# Nanobody variants against a DUF4352 domain

A lone tryptophan, followed by a glycine in a loop near the N-terminus, marked one side of the site on this target, a DUF4352 domain-containing protein from Microbacteriaceae. Neighbouring strands supplied a mixture of small, polar and acidic side chains. All structures and binding outcomes here came from computational prediction, and none was measured.

Target sequence: MVEATWGQVADLGNGVQATIADSKRLEVKAETPGETSGPAVALTVELTNKSQGSIDVGSPIVTLTDQAGVLGQPTTSSPFKPFTGSVAPGKSAAAVLVFLVPRSDAGPFKLSVTYAAGQPTALFSGTI

Starting nanobody (VHH): EVQLVESGGGLVQAGGSLRLSCVASGIDISSRVMAWYRQPPGNERDWVATIGFSSAYYADSVKGRFTVSRDNAKNTLYLQMNSLEPEDTATYYCWDLRDDIWGQGTLVTVSS

Predicted structure:
């Protein structure tokens, strides 16, 4: 597990670097039946591949917790944008992860990111 | 071709201020996550600040003294450095996260 704050690069030790490149609060309007509207946070995660082989980023494992350990509810509502496909050597990929959290929840928050199963986890912390 | 060119470094007395510039070409910085790093003499490169789309983040050692900003019309990233200390002496680099592009650096020397 590699710890960093928002904006700081987490060097995973395998040639892959991760950072929280942006954070913001917003209101989500659910566009799909079964999804929930409400206050949310959006976090932009950037992965940079400095290794010599392509990496698969299509199935990341992510969780957001507040200062009390309460999980934010992930949503695929706008502006959610998943990582797509793979990242070639020397290239980067970005995702926008969106979590419903109460408007009153000031954080700080922790975001756990594992970009693929069996890979090192980055733990980011900060306020939004 | 993407290029980042830093300028604005120089010699300044402790307590003084400098504004660094990083002029970009080949990319539109309004759509990029950009950062400032610094390398003190004889030391590793240290993170200073990151600017995203709606937020900016700072290392604890510069928080409250440094401000990162951008002027999209000039395609230029800035670092306003106030209340400079001798420990801020370093070569300062701007960085484009997406393409992993660095500038050549600009030297800041803070004398006591």
């Amino acid at each position: 597990m590699v710890e960093a704050t928002w904006g700081q690069v987490a060097d995973l030790g395998n040639g892959v670097q991760a950072t929280i490149a942006d954070s913001k609060r917003l209101e989500v309007k659910a566009e799909t039946p079964g999804e929930t509207s409400g206050p949310a946070v959006a976090l932009t995660v950037e992965l940079t591949n400095k290794s010599q082989g392509s990496i698969d980023v299509g199935s990341p494992i992510v969780t957001l917790t507040d200062q009390a350990g309460v999980l934010g509810q992930p949503t695929t509502s706008s502006p959610f944008k998943p990582f797509t496909g793979s990242v070639a050597p020397g290239k980067s990929a970005a995702a926008v992860l969106v979590f419903l959290v109460p408007r009153s929840d000031a954080g700080p928050f922790k975001l756990s990111v594992t970009y693929a199963a069996g890979q090192p986890t980055a733990l980011f912390s900060g306020t939004i | 071709e993407v290029q980042l060119v830093e300028s604005g470094g120089g010699l300044v007395q402790a307590g003084g201020s400098l504004r660094l510039s990083c002029v970009a070409s080949g990319i539109d910085i309004s759509s990029r996550v950009m950062a400032w790093y610094r390398q003190p003499p004889g030391n590793e490169r240290d993170w200073v600040a990151t600017i995203g789309f709606s937020s900016a983040y700072y290392a604890d050692s510069v928080k409250g003294r440094f401000t990162v900003s951008r002027d999209n019309a000039k395609n230029t990233l800035y670092l306003q450095m106030n209340s400079l200390e001798p420990e801020d002496t370093a070569t300062y680099y701007c960085w484009d996260l997406r393409d992993d592009i660095w500038g050549q650096g600009t030297l800041v020397t803070v004398s006591s």

Numbering ran sequentially along each chain, without an antibody scheme. In the starting model, the binder's framework Trp47 and CDR2 covered the target's Trp6–Gln8 loop, and CDR2 also hydrogen-bonded to target Asp22 and Ser23. CDR3 reached target Val9, Thr19, Glu46, Thr48, Lys50 and Ser92. A script chose the replacements, applying them each time to the best design so far.

## 1. S54K

After S54K, the binder was predicted to bind more tightly. In CDR2, Lys54 kept the backbone hydrogen bond to target Asp22 and traded serine's side-chain bond for packing. Binder Phe53 shifted from Asp22 to target Ala21 and Thr44, gaining a backbone-to-backbone bond with Ala21, which may explain the improvement. S54K was carried forward.

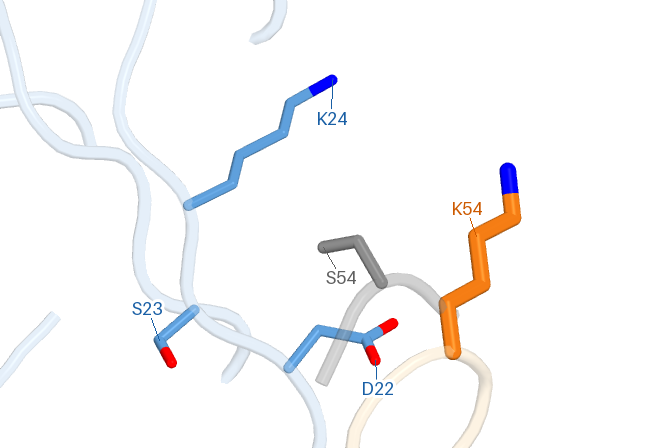
S54K near target Asp22, Ser23 and Lys24, with the old side chain gray, the new one orange and target residues blue. These views use one predicted model apiece and draw its polar contacts as dashes; the text goes by what most predictions agree on, which may be fewer bonds.

## 2. G52N+F53L

With G52N+F53L, predicted binding was greatly diminished, and no reliable pose emerged. Binder Gly52 had only grazed target Ala21 and Asp22. Asparagine may have crowded that spot, or leucine may have filled Phe53's place poorly.

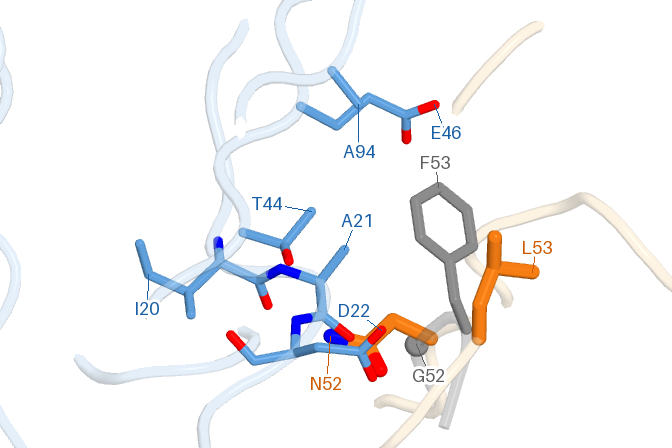
G52N+F53L overlaid on the earlier pose, near target Ala21, Asp22 and Thr44.

## 3. F53M+W95F

F53M+W95F made the binder much worse in the prediction, leaving its placement uncertain. Methionine removed the ring lying against target Ala21 and Thr44, while phenylalanine shrank the CDR3 ring covering target Val9. Either could have weakened the packing.

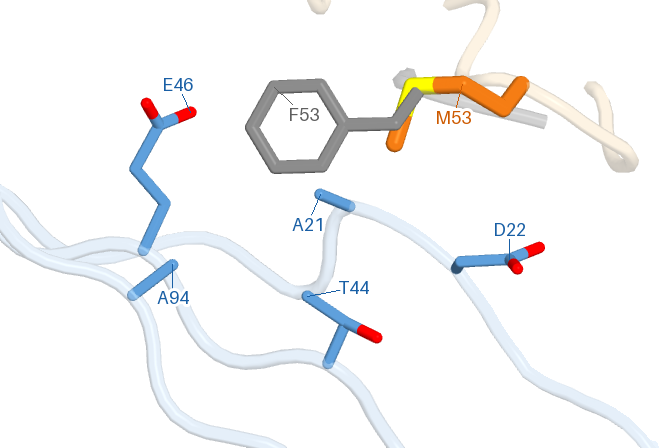
F53M near target Ala21, Asp22 and Thr44.

## 4. F53D+Y57R

Given F53D+Y57R, the variant was expected to fall far short of the best design so far, and it had no dependable pose. Binder Tyr57 had packed against target Trp6, Gly7 and Ile20 while hydrogen-bonding to Ser23. Both replacements put charges where aromatic rings had fitted, with Asp53 possibly repelled by target Asp22.

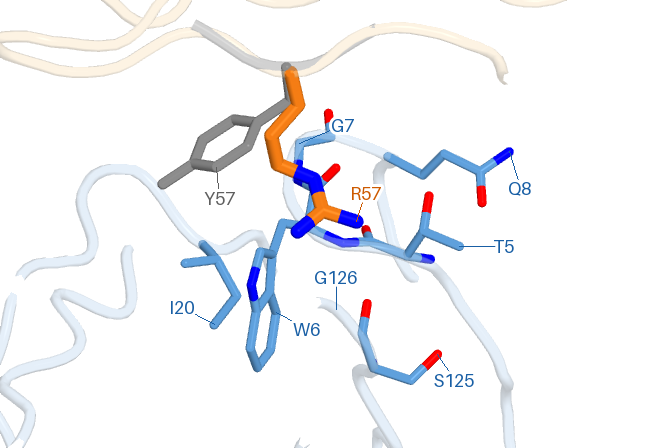
Y57R overlaid on the earlier pose, near target Trp6, Gly7 and Ile20.

## 5. G52S+Y57R

After G52S+Y57R, the binder was predicted to bind far more loosely and could not be placed reliably. Serine added bulk close to target Ala21, and arginine again removed the CDR2 ring from target Trp6. Their effects could not be separated.

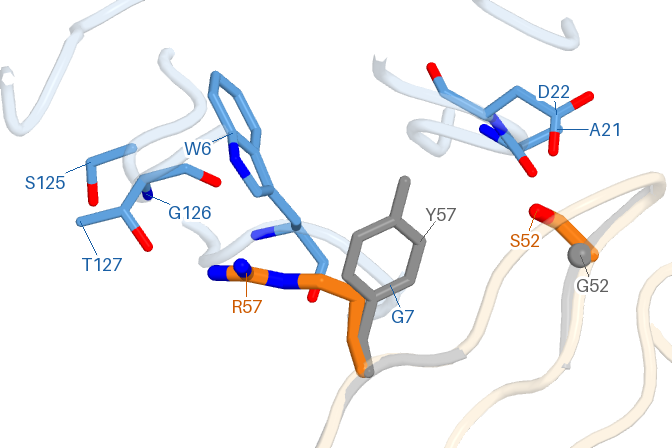
G52S+Y57R overlaid on the earlier pose, near target Trp6, Gly7, Ala21 and Asp22.

## 6. Y57H+L97R

For Y57H+L97R, modelled binding dropped sharply, with no settled pose. Histidine was probably too short to reproduce Tyr57's bonds to target Ser23. In CDR3, Leu97 had packed on target Val9 and bonded through its backbone to Lys50, surroundings that may have disfavored a positive charge.

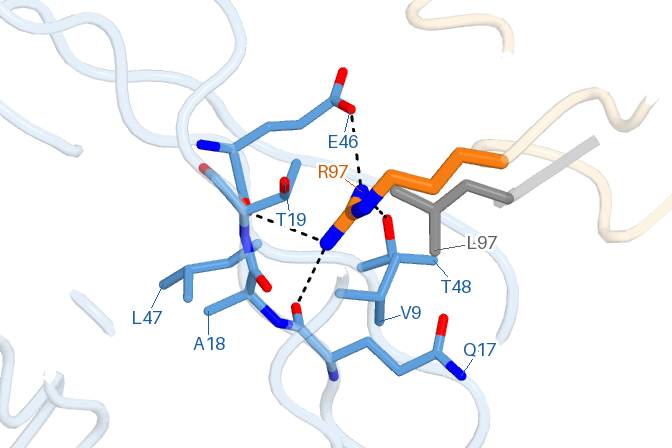
L97R near target Val9, Thr19 and Glu46.

## 7. R98A

R98A alone made predicted binding much worse, and the pose became uncertain. CDR3's Arg98 had formed a salt bridge with target Glu46, besides packing against and hydrogen-bonding to Ser92. Alanine lacked both the charge and the reach for these contacts.

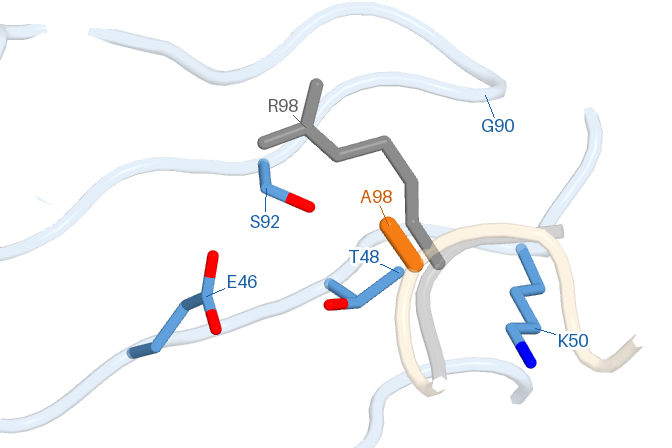
R98A near target Glu46, Thr48 and Ser92.

## 8. V33A+Y57I

Given V33A+Y57I, the binder was expected to trail far behind the best design so far, and no convincing complex formed. Alanine shortened the CDR1 side chain touching target Ala21. Isoleucine remained hydrophobic but offered neither a ring for target Trp6 nor a hydroxyl for Ser23.

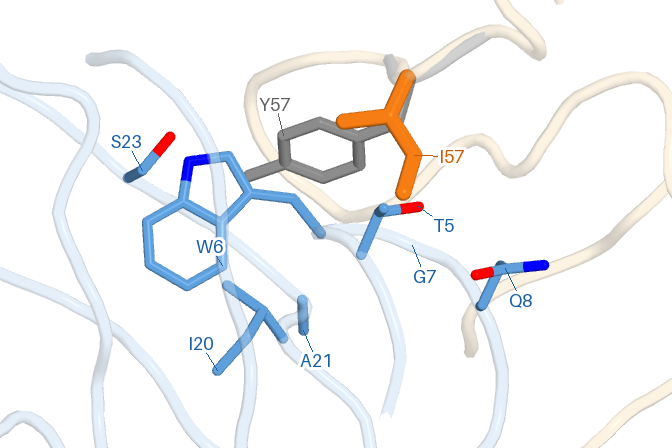
Y57I overlaid on the earlier pose, near target Trp6, Gly7 and Ser23.

## 9. T50G+G52N

After T50G+G52N, computed binding was far weaker, without a trustworthy pose. Binder Thr50 had packed against target Gly7 and hydrogen-bonded to its backbone. Glycine removed that side chain entirely, although crowding by Asn52 could also have contributed.

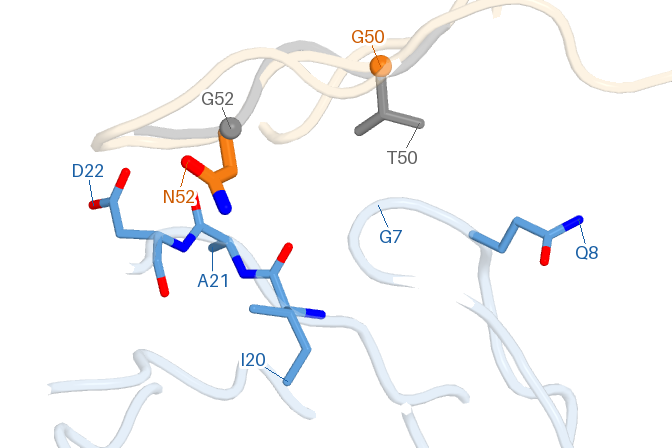
T50G+G52N overlaid on the earlier pose, near target Gly7, Ala21 and Asp22.

## 10. A56T+L97F

With A56T+L97F, predicted binding was greatly enhanced. Binder Leu97 had packed only on target Val9, whereas Phe97 spread across Val9, Gln17, Ala18, Thr19, Glu46 and Thr48. Binder Lys54 lost its packing on target Asp22, and CDR2 position 56 made no lasting contact before or after. A broad ring plausibly suited this strand surface, though its effect was not isolated. Both replacements were kept.

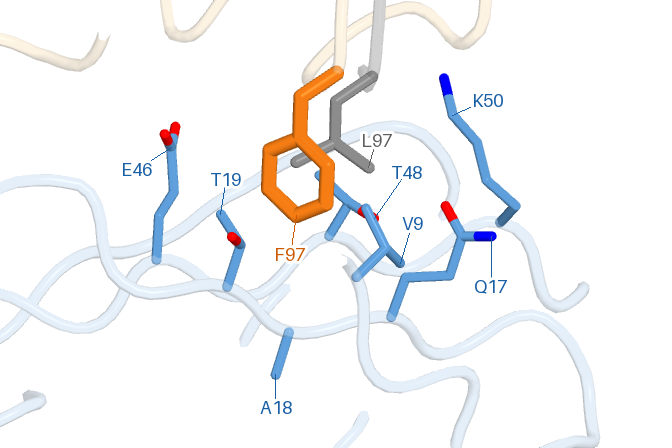
L97F near target Val9, Gln17, Thr19 and Thr48.

## 11. F97K+R98S

F97K+R98S made the binder far worse in the model, with no reliable placement. Lysine exchanged the broad CDR3 ring for a flexible, charged chain, and serine could not preserve the salt bridge to target Glu46.

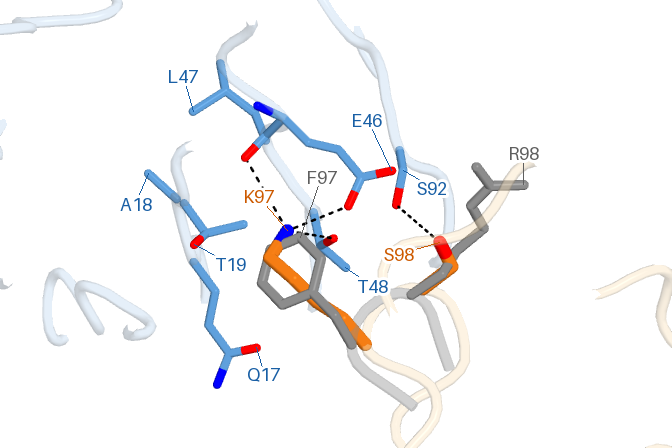
F97K+R98S near target Thr19, Glu46 and Ser92.

## 12. D28T+D99E

Given D28T+D99E, the variant was expected to surpass the best design so far. CDR1 position 28 had no stable target contact in either form, and CDR3's Glu99, like Asp99, only brushed target Lys50. Binder Phe97 gained packing on target Leu47, while Arg98 gained packing on Glu46 and lost its hydrogen bond to Ser92. The replaced residues' own contacts did not explain the gain. Both were carried forward.

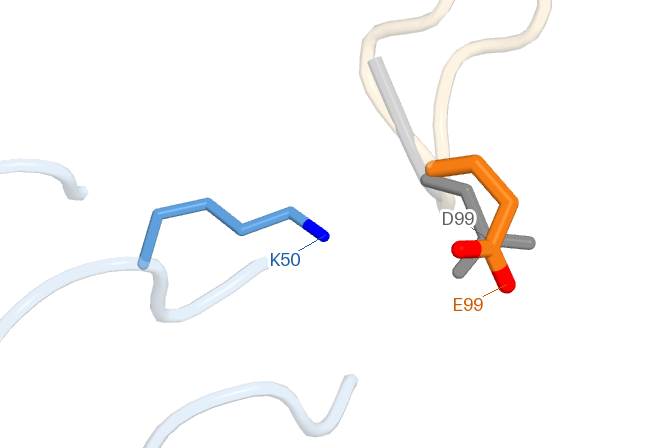
D99E near target Lys50.

## 13. Y57R

After Y57R alone, the binder was predicted to bind much more loosely, and its pose was unresolved. This isolated a replacement previously seen only in pairs. Arginine could donate hydrogen bonds, but apparently could not match tyrosine's combination of packing on target Trp6 and Gly7 and bonding to Ser23.

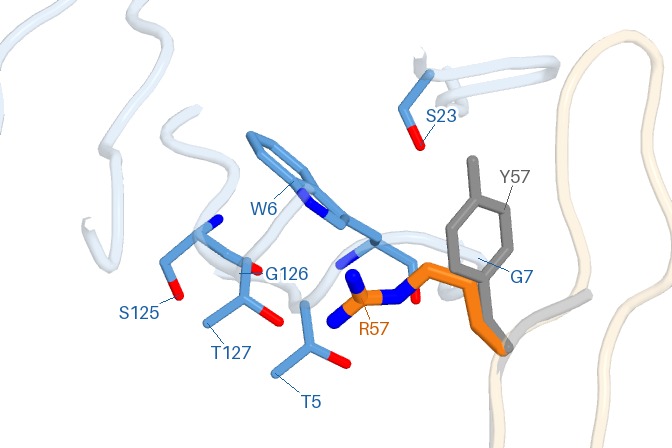
Y57R overlaid on the earlier pose, near target Trp6, Gly7 and Ser23.

## 14. R98Y+D100E

For R98Y+D100E, computed binding fell steeply, leaving no credible pose. Tyrosine removed the charge paired with target Glu46. Binder Asp100 had only skimmed target Gln17 and Lys50, so position 98 seemed the likelier cause.

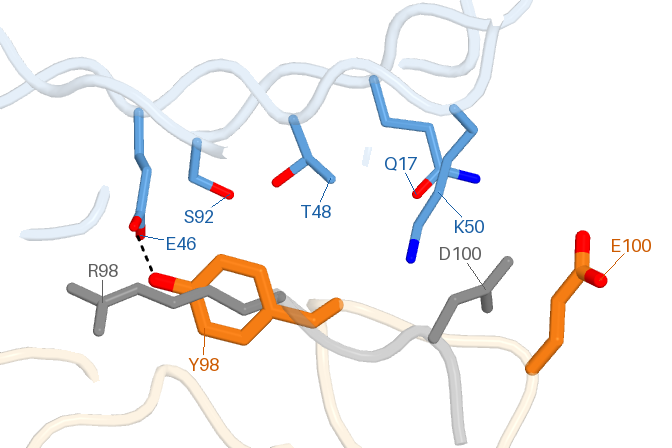
R98Y+D100E near target Gln17, Glu46 and Lys50.

## 15. T50S

T50S made predicted binding worse. Binder Ser50 retained both the packing on target Gly7 and the hydrogen bond to its backbone, so the contacts did not explain the decline. Threonine's methyl group may have improved the fit or steadied the hydroxyl.

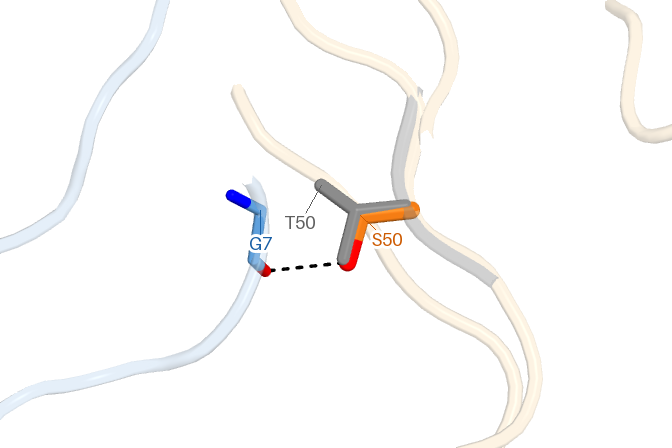
T50S near target Gly7.

## 16. S55E+F97T

Given S55E+F97T, the variant was expected to fall well below the best design so far, and its placement was doubtful. CDR2's Ser55 had hydrogen-bonded to target Asp22 and the Ser23 backbone, so glutamate risked charge repulsion. Threonine was probably too small to cover Phe97's patch.

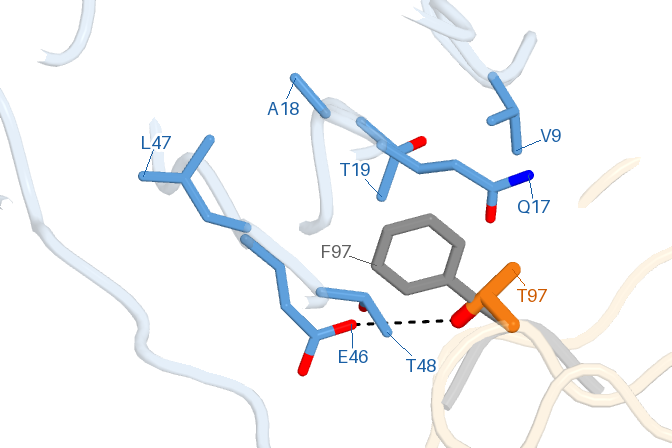
F97T near target Val9, Thr19 and Thr48.

## 17. R98F

After R98F, the binder was predicted to bind far more weakly. Binder Phe98 kept the backbone hydrogen bond to target Lys50 and packed on Lys91 and Ser92, but lost the salt bridge and packing with Glu46. Together with R98A, this suggested that bulk could not substitute for a long, positive side chain.

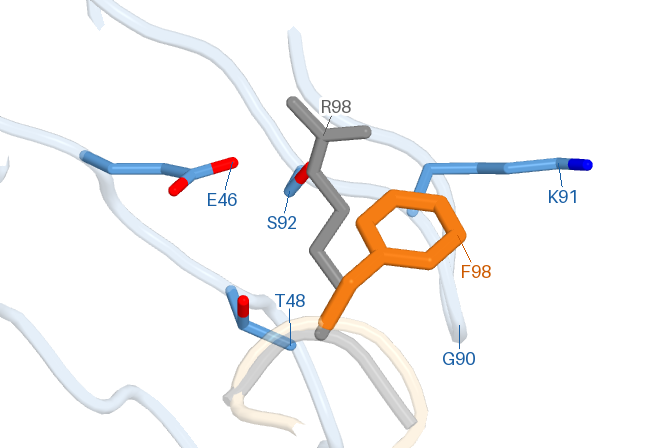
R98F near target Glu46, Lys91 and Ser92.

## 18. F53Y+F97L

With F53Y+F97L, modelled binding was greatly diminished. Binder Tyr53 kept phenylalanine's contacts and added a hydrogen bond to target Glu46, while binder Asp100 gained a salt bridge with target Lys50. However, Leu97 lost the ring's packing, making only a backbone bond to Lys50, and binder Arg98 lost its Glu46 packing and Lys50 bond. The new polar contacts apparently could not compensate, though Tyr53's own effect remained unknown.

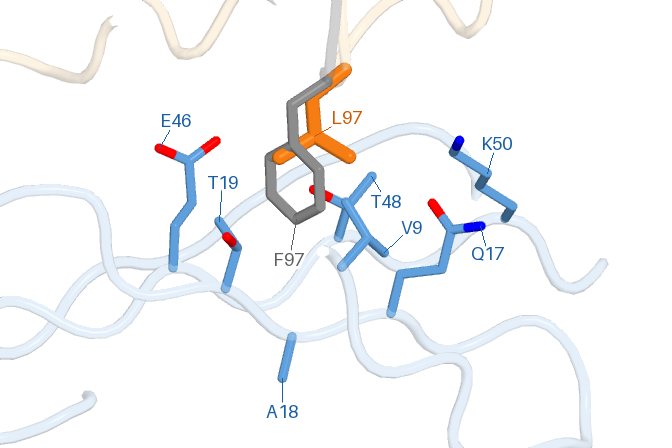
F97L near target Val9, Thr19, Thr48 and Lys50.

## 19. F53R+S55N

F53R+S55N made predicted binding much worse, and no firm pose was found. Arginine put a charge where the CDR2 ring had met target Ala21 and Thr44. Asparagine may have been too large for serine's bonds to target Asp22 and Ser23.

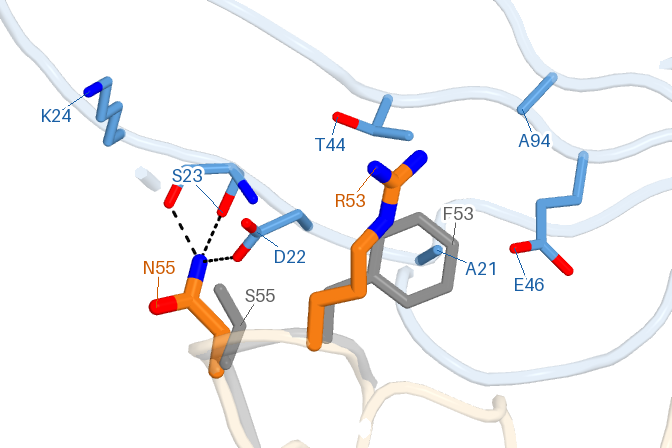
F53R+S55N near target Ala21, Asp22, Ser23 and Thr44.

## What the target favored

The best design overall was variant 12, carrying D28T+S54K+A56T+L97F+D99E. It had a confidently modelled interface and was predicted to bind far better than the start.

Final sequence: EVQLVESGGGLVQAGGSLRLSCVASGITISSRVMAWYRQPPGNERDWVATIGFKSTYYADSVKGRFTVSRDNAKNTLYLQMNSLEPEDTATYYCWDFREDIWGQGTLVTVSS

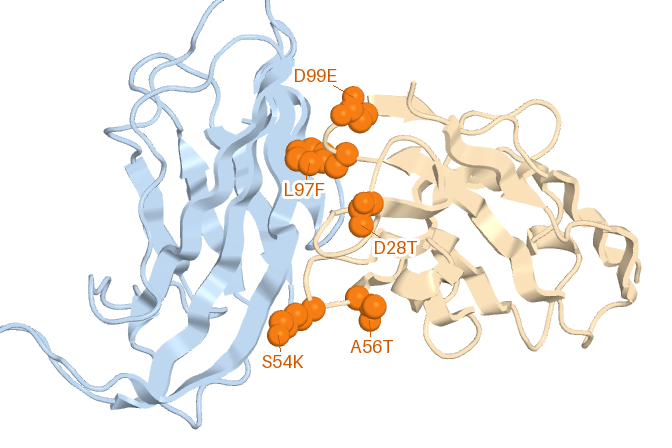
The final complex, with the target pale blue, the binder pale orange and side chains differing from the start as orange spheres.

The predictions favored aromatic packing alongside a few well-placed polar groups. In CDR3, they favored Phe97 across the target surface from Val9 to Thr48, and Arg98 paired with target Glu46. In CDR2, they favored Tyr57 linking target Trp6 and Gly7 to Ser23, threonine over serine at position 50 against Gly7, and lysine over serine at position 54.

Binder Phe53 on target Ala21 and Thr44, Ser55 at Asp22 and Ser23, Val33 on Thr19 and Ala21, and Trp95 on Val9 also carried the interface, but were replaced only in pairs, so their individual importance was less certain. Framework Trp47, on target Gly7 and Gln8, was never varied.

The predictions argued most clearly against removing the charge at binder position 98 or placing arginine at 57. More tentatively, they disfavored enlarging Gly52, putting acids beside target Asp22, and exchanging the interface rings for smaller or charged side chains.